# Reading a minibinder's interface with a carrier protein

The starting design is an 80-residue minibinder that rests its first and third helices against a carrier domain-containing protein, possibly represented here by a single domain.

Target sequence: MMTAEDLKRIMREGAGQDEGVDLDGDITDVPFTDLGYDSLALLETVSRVEREFGGPIADEIVGVAGTPGEFLRLVNLNMSGAS

Starting binder sequence: SEEDAQRLKDIVLEVLREAKKRGDFPDPEESVKILMREAKELAREEGFPDEVFEEYREKFETMIGIVVKEEVAIWRARNQ

Structure prediction before any mutation:
Amino acid sequence: MMTAEDLKRIMREGAGQDEGVDLDGDITDVPFTDLGYDSLALLETVSRVEREFGGPIADEIVGVAGTPGEFLRLVNLNMSGAS
Amino acid sequence: SEEDAQRLKDIVLEVLREAKKRGDFPDPEESVKILMREAKELAREEGFPDEVFEEYREKFETMIGIVVKEEVAIWRARNQ
């Protein structure tokens, strides 16, 4: 089960905070594009999530999840559905 | 193996990072073909036989397609 704090930590490890974007606040409904994350960055994020929490996670959620809240929900549904 | 799949995924992501730096995405279908070829070549250099790479072909095309679609839109906006 992935938490919002887990997602923020993984996003910071990738590049989010270093891109001059503040991830410390409530980013649930902030579009990834406004946070400076493109599709490649999100695919890298998915890869890190898979390593840490176990996969597989469908890469197609990158095209569907526009916000961290949507991303977190879809990732957790994927992990629940796998079990 | 899952280790092989994860390593190959990293190779694909590296190819995509380098392609994004180049910024040349005039055609989505051709860009996907070129990047698939580059990923396969890099995988071969990393010791993966072509048949191992081909086991994951659809997954890598999906990953590359997602990025290419976005980069083509950027390229078109820049080159009007």
């Amino acid at each position: 089960m992935m938490t919002a704090e887990d997602l923020k930590r993984i996003m910071r490890e990738g590049a989010g905070q270093d891109e001059g974007v503040d991830l410390d606040g409530d980013i649930t409904d902030v579009p990834f594009t406004d946070l400076g994350y493109d599709s490649l960055a999100l695919l890298e994020t998915v890869s890190r999530v898979e390593r840490e929490f176990g996969g597989p996670i469908a890469d197609e959620i990158v095209g569907v999840a526009g916000t961290p809240g949507e991303f977190l929900r879809l990732v957790n549904l994927n992990m629940s559905g796998a079990s | 193996s899952e280790e092989d799949a994860q390593r190959l995924k990293d190779i694909v992501l590296e190819v995509l990072r380098e392609a994004k730096k180049r910024g040349d995405f005039p055609d989505p279908e051709e860009s996907v073909k070129i990047l698939m070829r580059e990923a396969k070549e890099l995988a071969r250099e990393e010791g993966f036989p072509d048949e191992v790479f081909e086991e994951y072909r659809e997954k890598f095309e999906t990953m590359i397609g997602i990025v290419v679609k976005e980069e083509v839109a950027i390229w078109r906006a820049r080159n009007q």

The binder's first helix forms salt bridges with target Asp38, Glu44, Glu50, Arg51 and Asp59, and covers target Leu40 and Leu43. Its third helix lies against target Asp38, Ser39, Leu40, Asp59 and Glu60. All structures and outcomes here come from computation rather than experiment.

Every mutation is in the binder. Each variant is built on and compared with the current lead, which changes only when a variant improves on it.

## 1. Ile34 to Arg

Ile34, in helix 2, makes no lasting target contact. Is predicted binding increased, decreased or unchanged by Ile34 to Arg?

Unchanged. Arginine also stays clear of the target, probably explaining the tie.

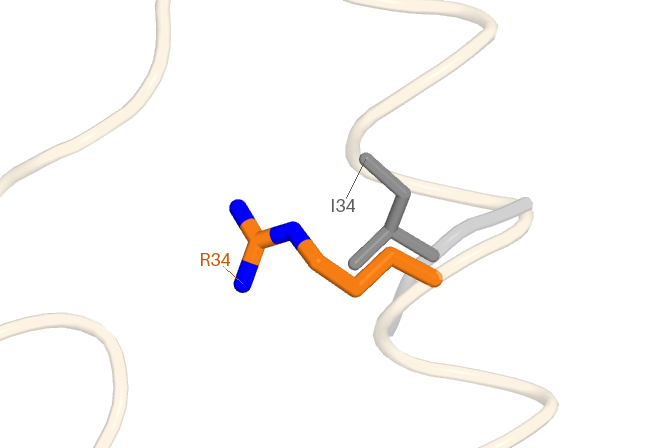
Ile34 to Arg, with the old side chain gray and the new orange; target residues, blue in other close-ups, are too distant to appear. The close-ups each come from a single predicted structure, whose polar contacts are dashed; the description keeps to bonds found in a majority of the models.

## 2. Asp10 to Asn

Asp10, in helix 1, forms a salt bridge with target Arg51. Does Asp10 to Asn favour or disfavour predicted binding?

It does neither. Asparagine gives up the bridge and only grazes target Ser47, suggesting that this charge pair is dispensable.

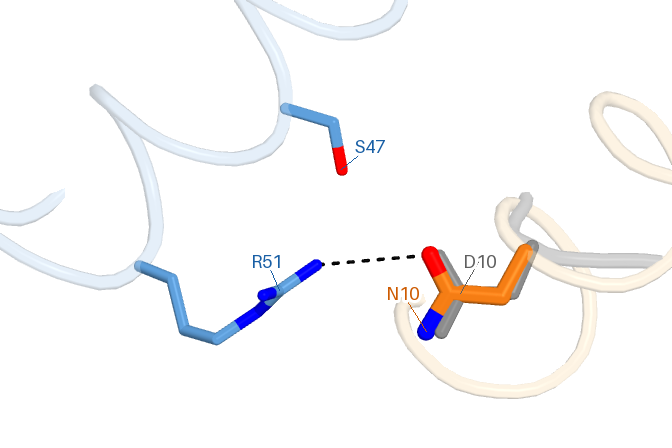
Asp10 to Asn beside target Ser47 and Arg51.

## 3. Gln6 to Thr

Gln6, in helix 1, hydrogen-bonds to target Ser47 and leans on Arg51. Is Gln6 to Thr a predicted upgrade?

No, more of a sidegrade. The shorter threonine keeps only the contact with target Arg51, so the hydrogen bond seems to add little.

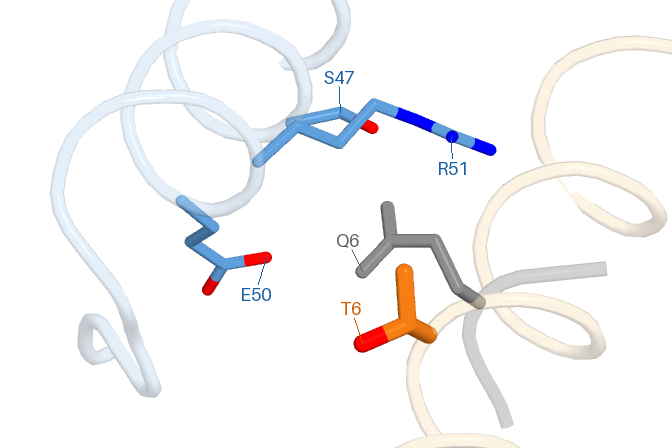
Gln6 to Thr with target Ser47, Glu50 and Arg51.

## 4. Asp10 to Gln and Leu13 to Gln

Asp10 pairs with target Arg51, while Leu13, a turn along, touches target Leu43 and Glu44. True or false: glutamine at both positions would outperform the current lead.

False, the two are predicted to tie. Gln10 loses the salt bridge. Gln13 meets target Leu40 and Glu44 and hydrogen-bonds to target Ser47 and the Leu43 backbone, while binder Lys20 gains contact with target Leu40. Gains and losses may cancel.

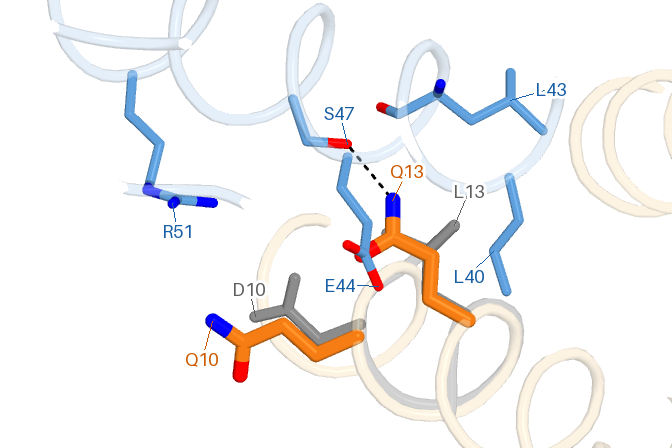
Asp10 to Gln and Leu13 to Gln with target Leu40, Leu43, Glu44, Ser47 and Arg51.

## 5. Leu13 to Phe and Thr62 to Ser

Leu13 touches target Leu43 and Glu44; Thr62, in helix 3, touches target Glu60. True or false: Leu13 to Phe with Thr62 to Ser would boost affinity.

False; predicted affinity stays level. The ring spreads across target Leu40, Leu43, Glu44 and Ser47, while serine leaves target Glu60 and merely brushes Asp59. Broader packing apparently brings no net benefit in this pairing.

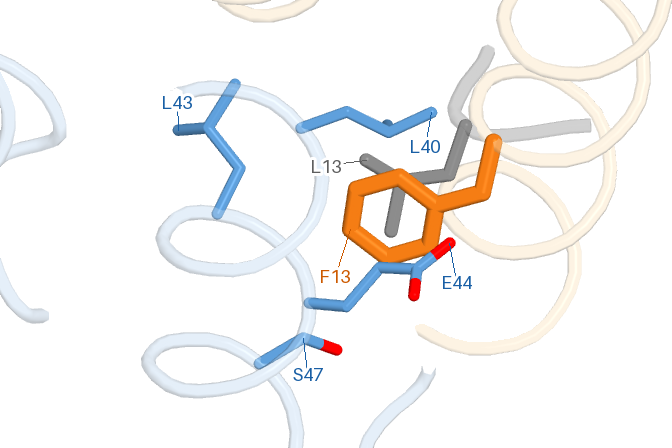
Leu13 to Phe among target Leu40, Leu43, Glu44 and Ser47.

## 6. Ala5 to Arg and Lys9 to Arg

In helix 1, Ala5 has no steady partner, while Lys9 touches target Ser47 and bridges to target Glu50 and Asp59. Does arginine at both positions make a weaker binder?

No, a stronger one is predicted, and it becomes the current lead. Arg5 pairs with target Glu50 and rests on Pro56. Arg9 keeps the bridge to target Asp59 and hydrogen-bonds to target Ser47 and the Leu43 backbone. Arginine's reach and multiple hydrogen-bond donors probably suit this acidic patch, though neither mutation can be credited alone.

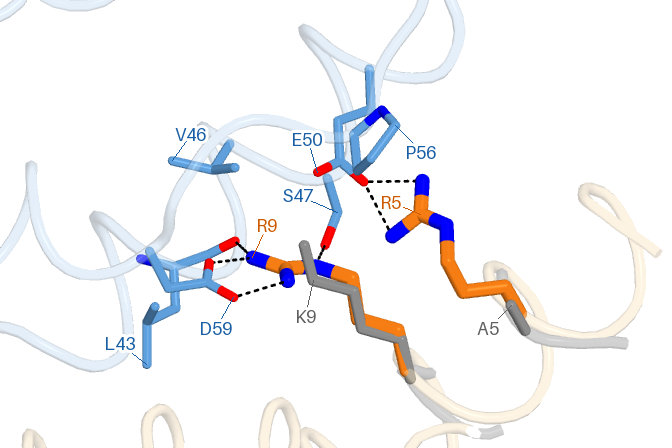
Ala5 to Arg and Lys9 to Arg with target Leu43, Ser47, Glu50, Pro56 and Asp59.

## 7. Gln6 to Pro and Lys33 to Arg

Gln6 now rests on and hydrogen-bonds to target Arg51; Lys33, in helix 2, is outside the interface. Is predicted binding increased, decreased or unchanged by Gln6 to Pro with Lys33 to Arg?

Increased, and both mutations are carried forward. Neither new residue holds the target, and the binder loses Asp10's bridge to target Arg51 and Leu13's contact with target Leu43. The contacts do not explain the gain.

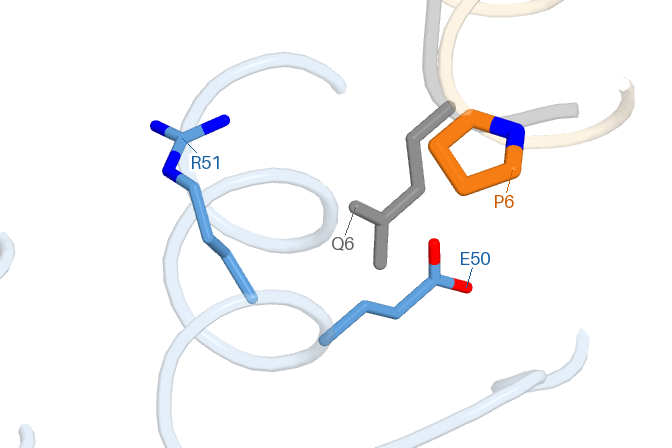
Gln6 to Pro near target Glu50 and Arg51.

## 8. Val32 to Lys and Phe60 to Leu

Neither Val32, in helix 2, nor Phe60, in helix 3, steadily touches the target. Does Val32 to Lys with Phe60 to Leu favour or disfavour predicted binding?

It does neither. Both replacements remain off the interface. Binder Leu13 and Leu16 regain contact with target Leu43 and Leu40, respectively, without evident benefit.

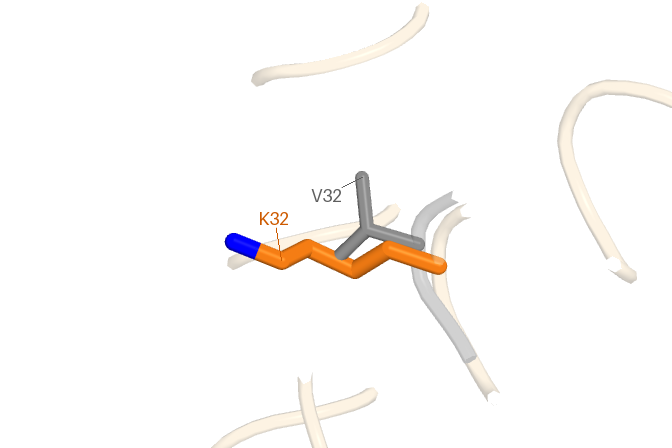
Val32 to Lys, with no target residue near enough to show.

## 9. Arg9 to Lys and Phe25 to Gln

Arg9 engages target Ser47, Asp59 and the Leu43 backbone; Phe25 sits in a loop without a target partner. Is Arg9 to Lys with Phe25 to Gln an upgrade?

No, a predicted downgrade. Lysine bridges to target Glu50 and Asp59 but lacks arginine's hydrogen bonds. Positive charge alone may be insufficient, although the loop mutation could also contribute.

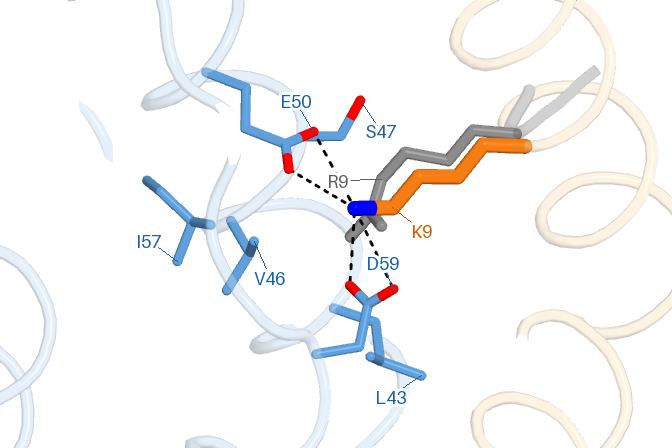
Arg9 to Lys with target Leu43, Ser47, Glu50 and Asp59.

## 10. Arg9 to Gln and Glu70 to Asn

Arg9 holds target Leu43, Ser47 and Asp59. Glu70, in helix 3, lies against target Asp38 and hydrogen-bonds to target Ser39's side chain and backbone. True or false: Arg9 to Gln with Glu70 to Asn would outperform the current lead.

False, it is predicted to underperform. Gln9 hydrogen-bonds only to target Glu50, Asn70 keeps only the side-chain bond to target Ser39, and binder Arg5 leaves target Pro56. Either thinned network could be responsible.

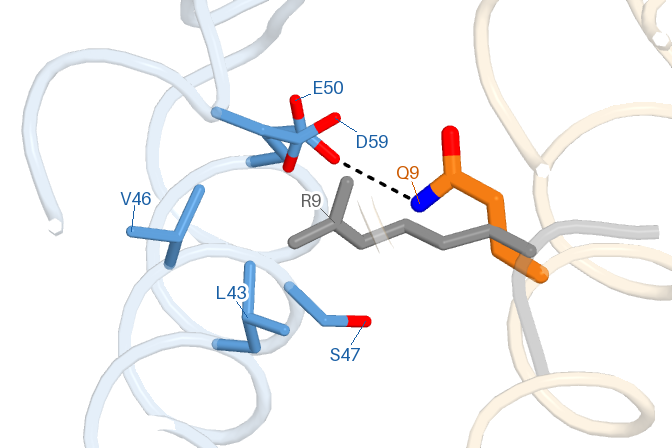
Arg9 to Gln with target Leu43, Ser47, Glu50 and Asp59.

## 11. Glu58 to Asp

Glu58, in helix 3, has no stable target contact. True or false: Glu58 to Asp would boost affinity.

False; computed affinity stays level. Aspartate retains the charge and also misses the target, so presumably little changes.

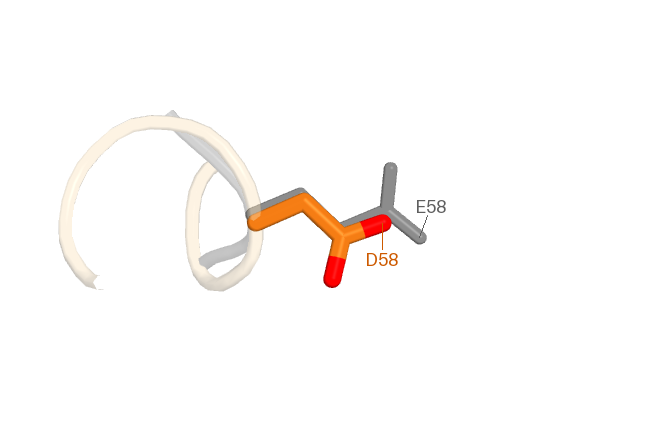
Glu58 to Asp, with no target residue within drawing range.

## 12. Arg9 to Asp and Ile66 to Val

Arg9 bonds with target Leu43, Ser47 and Asp59; Ile66, in helix 3, covers target Asp59 and Val62. Does Arg9 to Asp with Ile66 to Val weaken binding?

Yes, predicted binding is weaker. Asp9 loses arginine's bonds and puts a negative charge near target Glu50, while Val66 reaches only target Val62. Repulsion and reduced packing are both plausible costs.

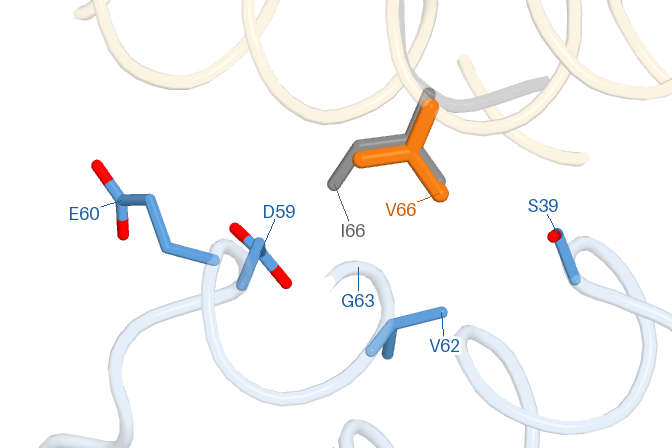
Ile66 to Val with target Ser39, Asp59, Glu60, Val62 and Gly63.

## 13. Glu2 to Asn

Glu2, in the N-terminal loop, makes no persistent target contact. Is predicted binding increased, decreased or unchanged by Glu2 to Asn?

Increased, and this variant becomes the current lead. Asn2 has no partner either, though binder Leu16 regains contact with target Leu40. Removing a negative charge might ease long-range repulsion from the acidic target, but no direct contact explains the gain.

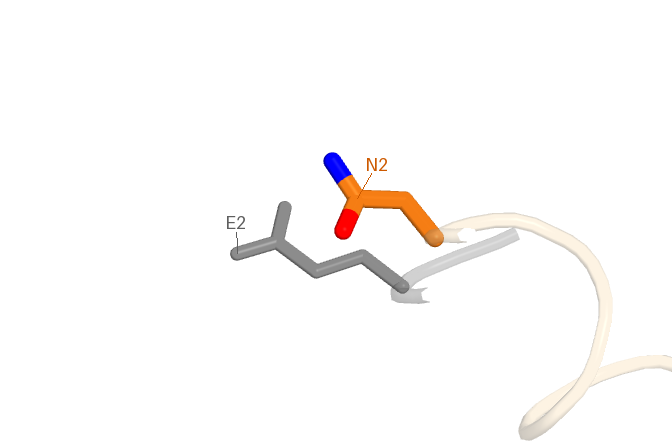
Glu2 to Asn, with no target residue close enough to appear.

## 14. Arg9 to Gln and Met63 to Ile

Arg9 links target Leu43, Ser47 and Asp59; Met63, in helix 3, lies against target Leu43 and Asp59. Does Arg9 to Gln with Met63 to Ile favour or disfavour predicted binding?

It strongly disfavours it. Gln9 only skims the surface, and binder Arg5 loses target Glu50 and Pro56. Ile63 retains methionine's partners. The lost arginine contacts are a likely cause, but the branched isoleucine may also disturb the fit.

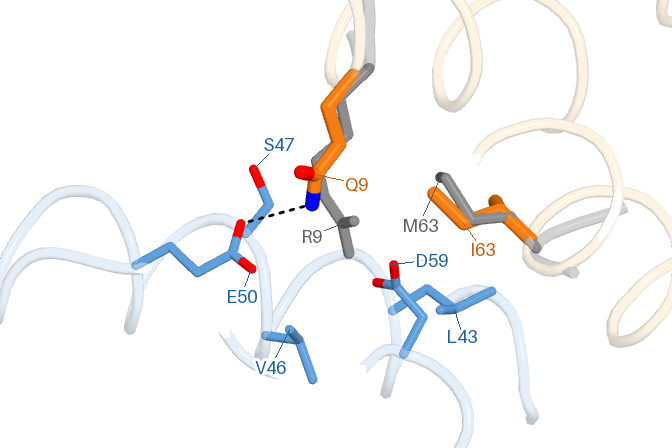
Arg9 to Gln and Met63 to Ile with target Leu43, Ser47, Glu50 and Asp59.

## 15. Leu16 to Ile and Lys20 to His

In helix 1, Leu16 touches target Leu40 and Lys20 forms a salt bridge with target Asp38. Is Leu16 to Ile with Lys20 to His an upgrade?

No, a large predicted downgrade. Both new residues touch target Leu40, but the mostly neutral histidine offers target Asp38 only a hydrogen bond. Binder Arg5 also loses its partners. The missing charge, isoleucine's different shape, or both may be to blame.

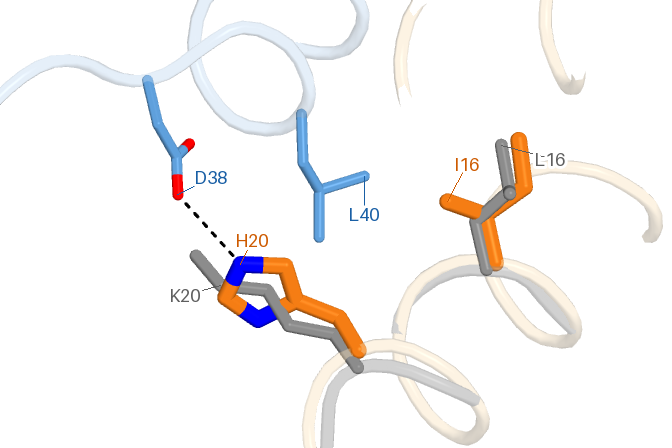
Leu16 to Ile and Lys20 to His beside target Asp38 and Leu40.

## 16. Glu70 to Leu

Glu70 hydrogen-bonds to target Ser39 but sits against the like charge of target Asp38. True or false: Glu70 to Leu would outperform the current lead.

False, it is predicted to fall far behind. Leucine scarcely reaches either residue, binder Arg5 loses its contacts, and binder Arg7 approaches the like-charged target Arg51. Glutamate's hydrogen bonds appear to outweigh its repulsion.

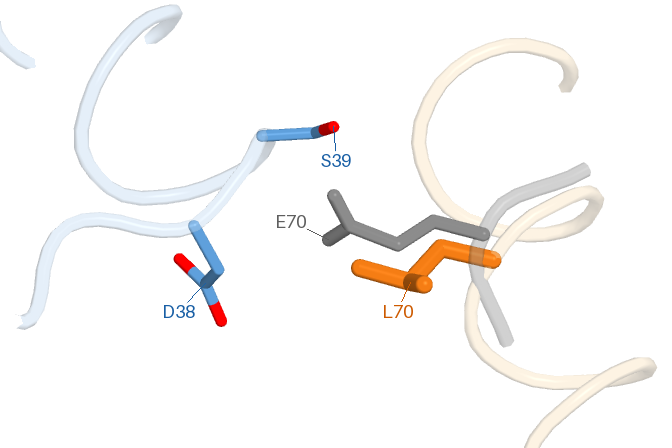
Glu70 to Leu beside target Asp38 and Ser39.

## 17. Leu16 to Tyr

Leu16 makes a hydrophobic contact with target Leu40. True or false: Leu16 to Tyr would boost affinity.

False; predicted affinity drops sharply. The complex cannot be modelled reliably, so tyrosine's contacts are unknown. Its larger ring may simply not fit.

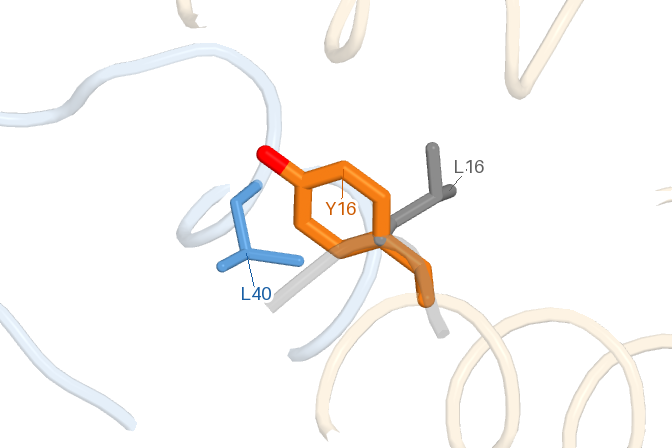
Leu16 to Tyr with target Leu40.

## What this target wants from a binder

The best design overall is variant 13, predicted to bind far better than the start. It carries Glu2 to Asn, Ala5 to Arg, Gln6 to Pro, Lys9 to Arg and Lys33 to Arg.

Final binder sequence: SNEDRPRLRDIVLEVLREAKKRGDFPDPEESVRILMREAKELAREEGFPDEVFEEYREKFETMIGIVVKEEVAIWRARNQ

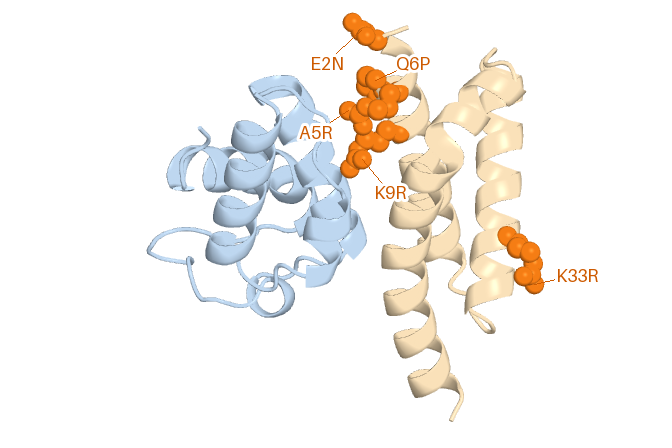
The final complex, with the target pale blue, the binder pale orange and side chains that differ from the start as orange spheres.

The predictions favour long, positive side chains along helix 1: Arg5 facing target Glu50, Arg9 joining target Asp59, Ser47 and the Leu43 backbone, and Lys20 facing target Asp38. These preferences all rest on paired mutations. Binder Arg17 also bridges to target Glu44, but is untested.

Hydrophobic packing comes from binder Leu16, Met63, Ile66 and Val67 around target Leu40, Leu43 and Val62, with leucine the favoured shape at position 16. Position 70 does best with glutamate, which accepts hydrogen bonds from target Ser39. Neutral Asn2 is favoured too, as is Pro6 together with Arg33, though none contacts the target steadily. Binder positions 10 and 13 tolerate the substitutions tried.

The predictions argue against replacing Arg9, putting tyrosine at position 16, combining Ile16 with His20, or trading Glu70's hydrogen bonds for a nonpolar side chain.